Target, a nuclear transport factor 2 family protein from Oligoflexus: MSKTPKEIWEIQHNLVLNFDVDQHAELFAEDGVWEFPRAPQGSKVKLEGRDAIREWVIENAKSSQEAGHRVLGYEEIVIHETSDPSVIVVEFDLHGEVTHTGERFRRSYVQVLRVRDGKIVSLRDYFN

Starting nanobody (VHH), numbered sequentially along the chain: EVQLVESGGGLVQAGGSLRLSCVASGITGFIFFMAWYRQPPGNERDWVATIMSSRIEYADSVKGRFTVSRDNAKNTLYLQMNSLEPEDTATYYCWDFWDDIWGQGTLVTVSS

Backbone model:
């Protein structure tokens, strides 16, 4: 039985907390897409395919660790099921810490996640 | 908080080169997901280039002439501009996607 979009979202974010970059990339379909739609006009930042996503996940985790940014957890999680059972919309807050100063930060997200056969085929990632 | 300061603009002849710097400062400064934009006189702000981790994308109008680089130790993003044309005249801005913060801009004027 294939995992639901809600279950996949939960797995993905636990993998982020544990810095499990290999398993994180494996959640995406071979042709999966990760987009950042709030990028300003003209910017065309889009990760197409599992290989590109793996590269980014590895580099993002490394860059975040070098900057001392640590994810502490996720709160205020609201999951909206849609009329398409393969698609959910998730609102949540990421709570993090800058390890060298102890400063806490919070970043709010809205993610639109499409899952097919237990793999992410589309992730639209809105944050600020 | 995070502040972005661009520098390196000035007057240059067509065909010349300039290197712009964008220095990020503040308690949570982070130059991971950044972009360069430019605003020609009397026009809208146009996208120039984006850096996301190690991925760099360029607008077609600057590809091959402009190069983005990053020095994490100095929290500085660079824009190397070569083969400058009068159409490159603009105020150049850096932008931090994570915090949605813009710098004040640095003026580049390319004379014919």
């Amino acid at each position: 039985m294939s995992k639901t979009p809600k279950e996949i979202w939960e797995i993905q974010h636990n993998l982020v907390l544990n810095f499990d970059v290999d398993q994180h990339a494996e959640l995406f379909a071979e042709d999966g897409v990760w987009e950042f739609p709030r990028a300003p006009q003209g910017s065309k930042v889009k990760l197409e395919g599992r290989d590109a996503i793996r590269e980014w996940v590895i580099e993002n985790a490394k860059s975040s660790q070098e900057a001392g940014h640590r994810v502490l957890g996720y709160e205020e999680i609201v999951i909206h099921e849609t009329s398409d059972p393969s698609v959910i919309v998730v609102e949540f807050d990421l709570h993090g810490e800058v390890t060298h100063t102890g400063e806490r930060f919070r970043r709010s997200y809205v993610q639109v996640l499409r899952v097919r056969d237990g793999k992410i085929v589309s992730l639209r990632d809105y944050f600020n | 908080e995070v502040q972005l300061v661009e520098s390196g603009g000035g007057l240059v002849q067509a065909g010349g080169s300039l290197r712009l710097s964008c220095v990020a400062s503040g308690i949570t400064g982070f130059i991971f997901f950044m972009a360069w934009y430019r605003q020609p006189p009397g026009n809208e702000r146009d996208w120039v280039a984006t850096i996301m981790s190690s991925r760099i994308e360029y607008a077609d109008s600057v590809k091959g002439r402009f190069t983005v680089s990053r020095d994490n130790a100095k929290n500085t993003l660079y824009l190397q501009m070569n083969s400058l044309e009068p159409e490159d005249t603009a105020t150049y801005y850096c932008w931090d996607f994570w915090d949605d913060i813009w710098g004040q801009g640095t003026l580049v004027t390319v004379s014919s």

Every structure and binding outcome described here is a computational prediction, not a measurement.

Q: What do F32Y in the binder's CDR1 and M52L in its CDR2 do?

A: Predicted binding is about the same, so the starting design remains the parent sequence. Tyr32 keeps the contact with target Ser63 and adds hydrogen bonds to target Ser64 and His69, but binder Phe30 loses its packing, possibly offsetting the gain. Leu52, like methionine, rests against target Phe36, Val45 and Trp56.

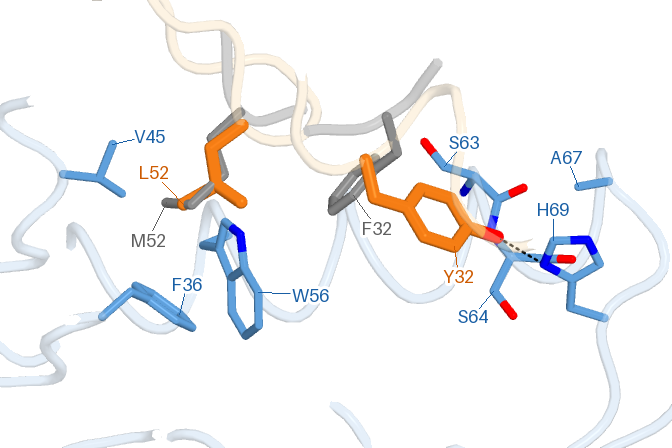
F32Y and M52L near target Trp56, Ser64 and His69, with old side chains gray, new ones orange and target residues blue. Throughout, dashed lines are the polar contacts of just the one model drawn; only those that persist from model to model count as bonds in the text.

Q: What about F33R with S54L?

A: This variant is predicted to bind much more weakly and is dropped. Binder Phe33 only grazes target Phe36, as binder Ser54 does target Glu59. The variant cannot be placed reliably, so contacts do not explain the loss.

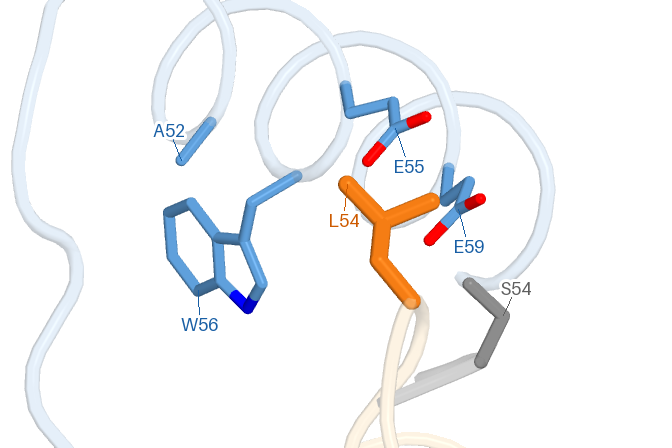
S54L, overlaid on the parent's pose, near target Glu55, Trp56 and Glu59.

Q: And F33Y with S54L?

A: The calculation strongly disfavors this pair too, and it is discarded. Again no dependable complex emerges. Suspicion falls on the shared Leu54, a greasy side chain beside acidic target Glu59, though this trial does not isolate it.

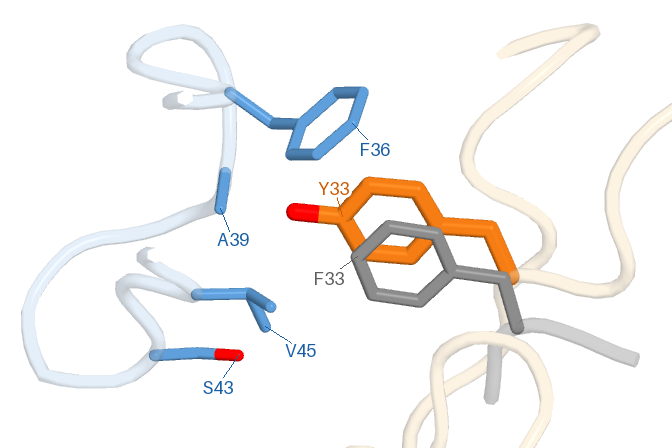
F33Y near target Phe36, Ala39, Ser43 and Val45.

Q: How does F32T with S54D fare?

A: Expected binding hardly changes, and the parent sequence stays. Thr32 hydrogen-bonds to target Asn60, which phenylalanine only leaned against, while Asp54 sits close to the like charge of target Glu59. Binder Ile27 and Trp98 lose contact with target Glu103 and Arg107, respectively, so gains and losses may cancel.

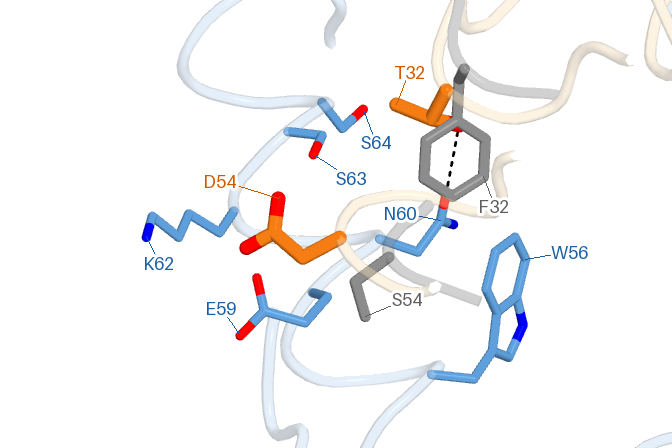
F32T and S54D near target Glu59, Asn60 and Ser63.

Q: What does F33Y do alone?

A: It is neither favored nor disfavored by the calculation, and is not kept. Tyr33 makes fuller contact than phenylalanine, meeting target Phe36 and Val45 and hydrogen-bonding to the target's Ser43 backbone. Its harmlessness implicates S54L in the earlier paired loss.

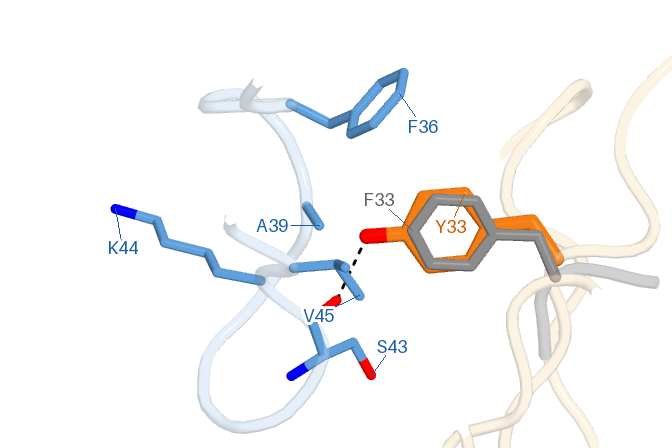
F33Y beside target Phe36, Ser43 and Val45.

Q: What follows from F30N with M52S?

A: The pair is predicted to bind about as well as the parent sequence, which stands. Asn30 only brushes target Ser63 and His69, and Ser52 target Trp56, where the larger residues were well seated. Either that packing is dispensable, or new contacts elsewhere with target Lys44 and Glu59 compensate.

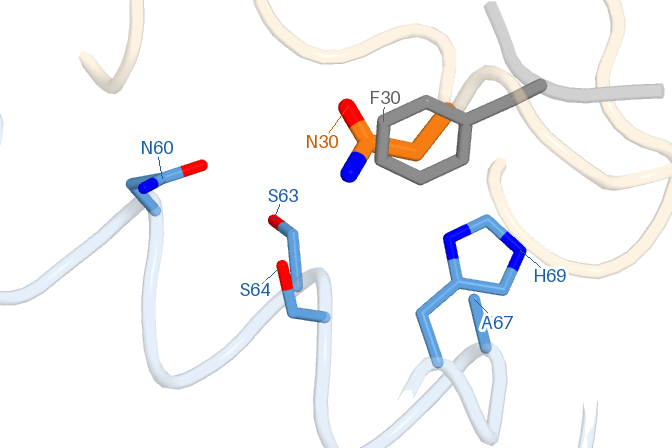
F30N near target Ser63, Ala67 and His69.

Q: What happens with S53H and S54I in CDR2?

A: This is expected to be a weaker binder and is set aside. The original serines lightly touch the target helix around Glu59. With no trustworthy structure for the variant, neither replacement can be singled out, although Ile54 is hydrophobic like Leu54.

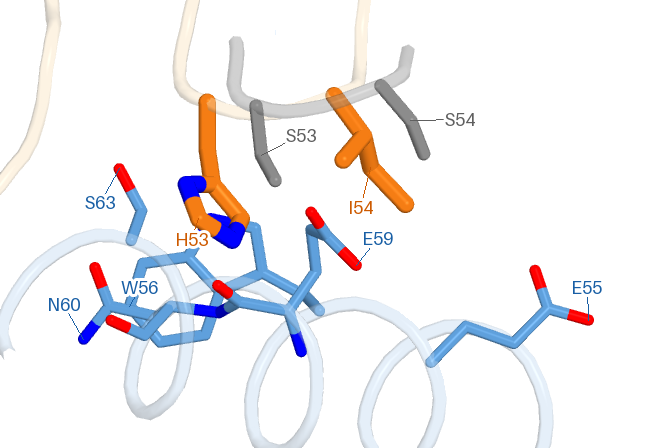
S53H and S54I near target Trp56, Glu59 and Asn60.

Q: How about F30L with F97N in CDR3?

A: Predicted binding holds level, and neither is adopted. Leu30 keeps only glancing contacts. Asn97 retains target Phe127 but gives up target Phe36 and Ala39, while binder Trp95 and Trp102 pick up target Ala39 and Pro40, perhaps making up the difference.

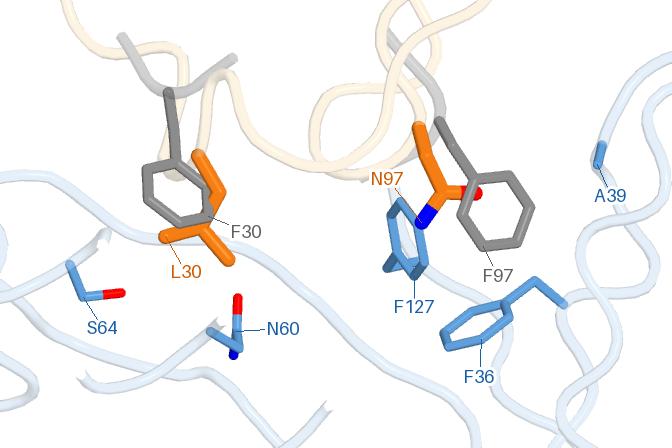
F30L and F97N near target Phe36, Asn60 and Phe127, with the old binder overlaid on the new pose.

Q: What is the effect of W98F?

A: The calculation has no clear preference, so Trp98 stays. The smaller ring still meets target Phe127 but no longer reaches target Arg107, suggesting that the arginine contact contributes little here.

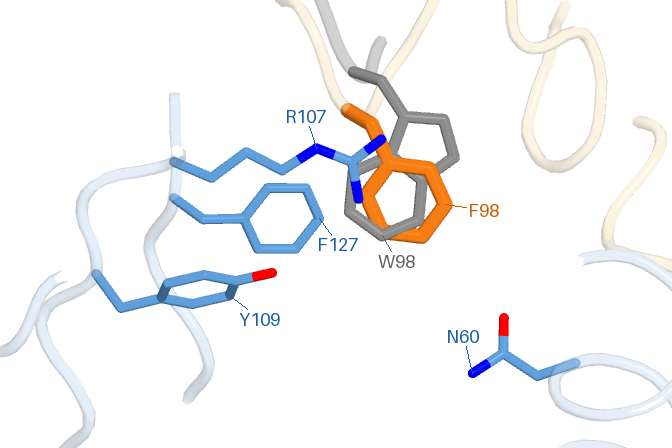
W98F near target Arg107, Tyr109 and Phe127.

Q: What does S54N do?

A: It is expected to bind much like the parent sequence and is not retained. Asn54 lies more closely against target Glu59 than serine does. Since Asn and Asp are tolerated, the trouble with Leu and Ile probably lies in their hydrophobicity more than their size.

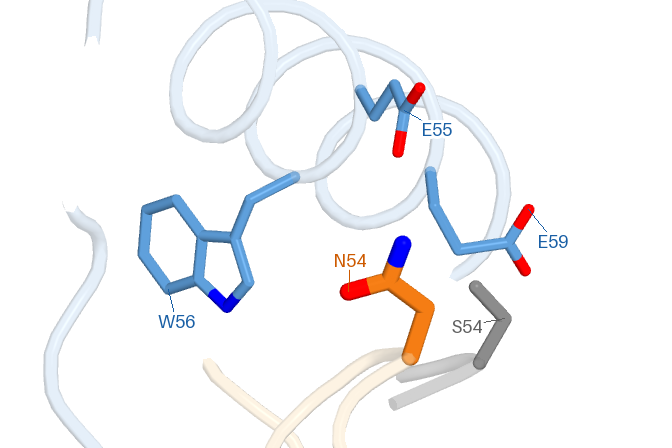
S54N beside target Glu55, Trp56 and Glu59.

Q: What comes of F33Y with R55T?

A: Modelled binding is essentially unchanged, as is the parent sequence. Tyr33 now lies against target Pro40 and Phe127, and Thr55 meets target Val45 where arginine met target Leu47. The contacts move without evident benefit.

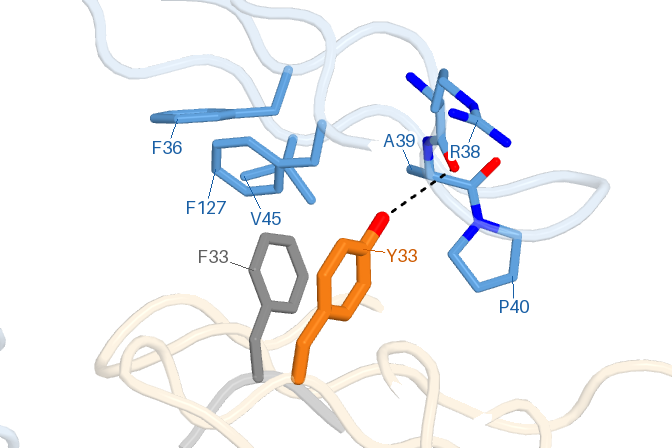
F33Y near target Phe36, Pro40 and Phe127.

Q: How does M52I with S53H fare?

A: It is predicted to bind more tightly and becomes the parent sequence. Where serine only skimmed the target helix, His53 rests on its Glu59 and hydrogen-bonds to its Asn60 and Ser63. Ile52 makes less contact than methionine. A polar ring suits this polar surface, making His53 the likelier contributor, but the trial does not separate the two.

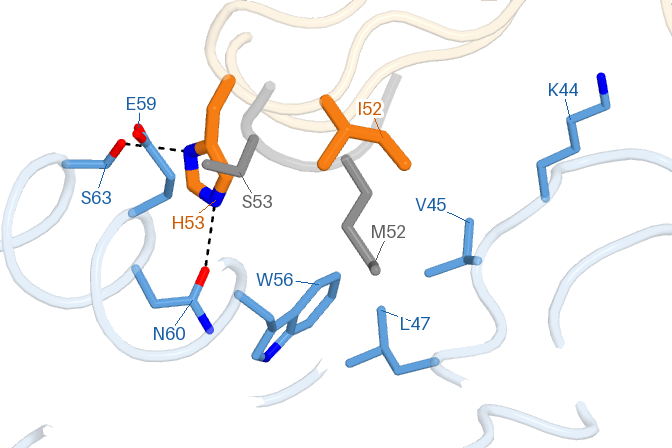
S53H and M52I near target Val45, Trp56, Glu59, Asn60 and Ser63.

Q: What happens with T50Y in CDR2?

A: The replacement is strongly disfavored by the calculation and is rejected. Thr50 hydrogen-bonds to the backbone of target Ser43, in a loop. The variant has no reliable placement, so it is only an inference that a bulky, rigid ring crowds that loop.

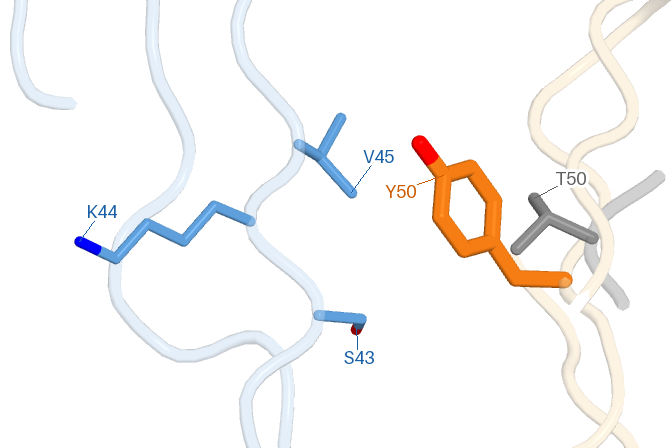
T50Y beside target Ser43, Lys44 and Val45.

Q: What about F32L with W98Y?

A: A much weaker binder is expected, and the parent sequence is kept. Phe32 contacts target Ser63, while Trp98 lies against target Arg107 and Phe127 and hydrogen-bonds through its backbone to that arginine. The variant's arrangement is too uncertain to show which replacement matters.

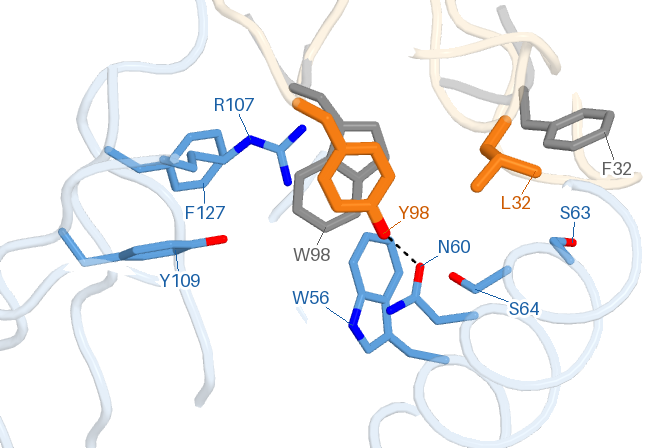
W98Y and F32L near target Ser63, Arg107 and Phe127.

Q: What does F97L do?

A: It is predicted to bind far more weakly, so Phe97 stays. The ring nestles among target Phe36, Val45, Trp56 and Phe127, whereas leucine reaches only target Pro40 and Phe127. The binder shifts, and its framework Tyr37 loses hydrogen bonds to the target backbone at Pro40, Gln41 and Ser43. The ring seems to anchor this parent, though the earlier tolerance of F97N with F30L suggests that its importance depends on the surrounding sequence.

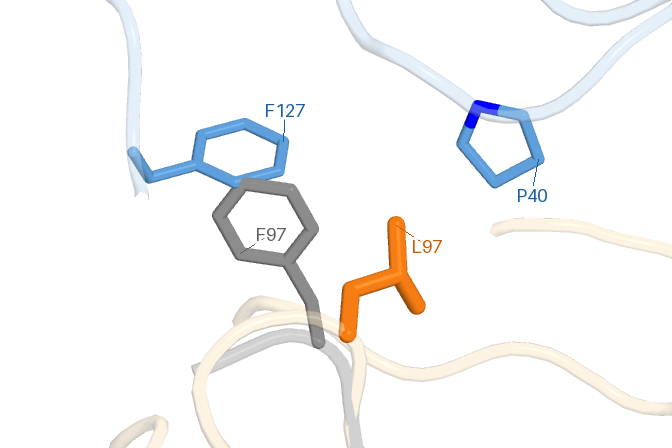
F97L near target Pro40 and Phe127, with the old binder overlaid on the new pose.

Q: And F97I with D100K?

A: The calculation heavily disfavors the pair, which is dropped. It removes the same ring and puts a positive charge where binder Asp100 forms a salt bridge with target Arg38. Either could hurt, and no credible structure is available to distinguish them.

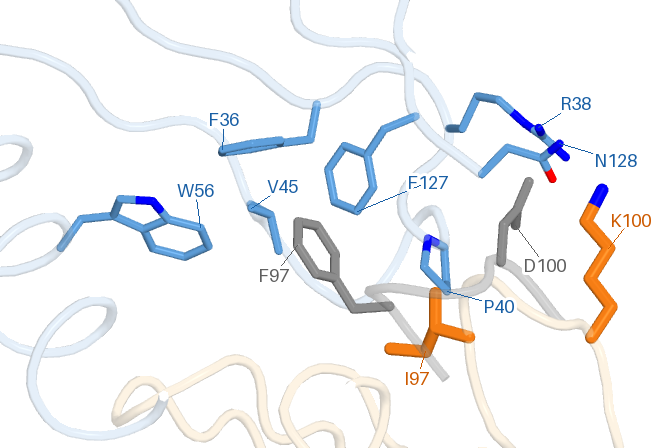
F97I and D100K near target Phe36, Arg38, Trp56 and Phe127.

Q: What happens with T50Q?

A: This is expected to be a stronger binder and becomes the parent sequence. Threonine's hydrogen bond to the target's Ser43 backbone gives way to one from Gln50 to the backbone of target Lys44, with added packing against that residue. A longer, flexible polar side chain apparently follows this loop in a way tyrosine cannot.

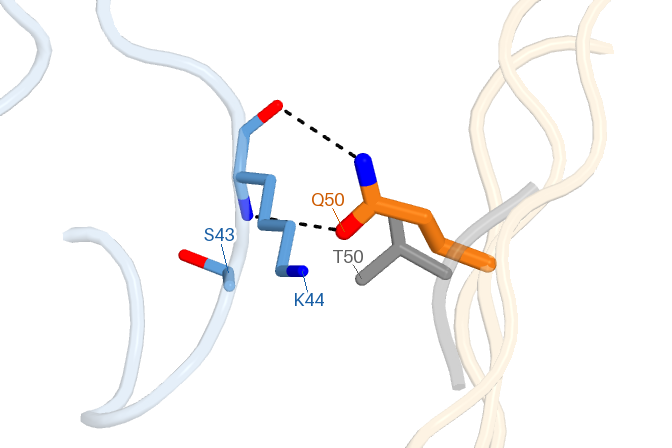
T50Q beside target Ser43 and Lys44.

Q: What comes of F30N with D100G?

A: The pair is favored by the calculation and carried forward. Asn30 only grazes target Ala67 and His69, where phenylalanine sat snugly, and Gly100 gives up the salt bridge to target Arg38. Binder Ser54 gains a hydrogen bond to target Glu59, but the contacts otherwise explain little, and neither replacement can take sole credit.

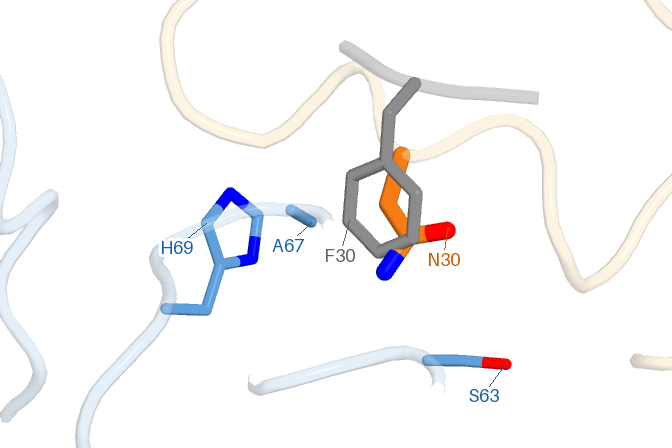
F30N near target Ser63, Ala67 and His69.

Q: Which design is best overall?

A: The one carrying F30N, T50Q, M52I, S53H and D100G, which is predicted to bind far more tightly than the starting design.

Its sequence: EVQLVESGGGLVQAGGSLRLSCVASGITGNIFFMAWYRQPPGNERDWVAQIIHSRIEYADSVKGRFTVSRDNAKNTLYLQMNSLEPEDTATYYCWDFWDGIWGQGTLVTVSS

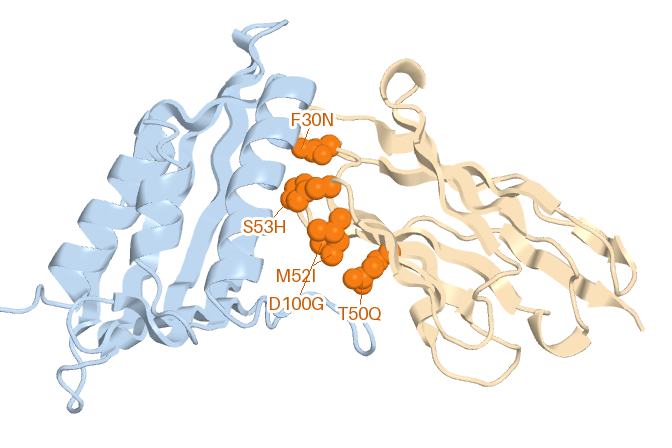
The whole final complex, with the target pale blue, the binder pale orange and side chains that differ from the start as orange spheres.

Q: What does this target want from a binder?

A: The predictions favor hydrogen bonds to the backbone of the target's Pro40 to Lys44 loop, supplied by binder Tyr37 and a flexible, polar Gln50, with binder Trp47, Trp95 and Trp102 packed alongside. Against the target helix at Glu59, Asn60 and Ser63, they favor polar partners, as in binder His53 and Ser54. They also favor aromatic rings in CDR3, where Phe97 meets target Ala39 and Val45, and Trp98 meets target Trp56, Arg107 and Phe127.

Binder positions 30 and 52 accept varied side chains, and the salt bridge from position 100 appears dispensable. The calculations argue against tyrosine at 50, aliphatic replacements at 54, and aliphatic replacements at 97 once Ile52 and His53 are present. They also disfavor F32L with W98Y. Extra contacts alone, as with binder Tyr33, do not guarantee tighter predicted binding.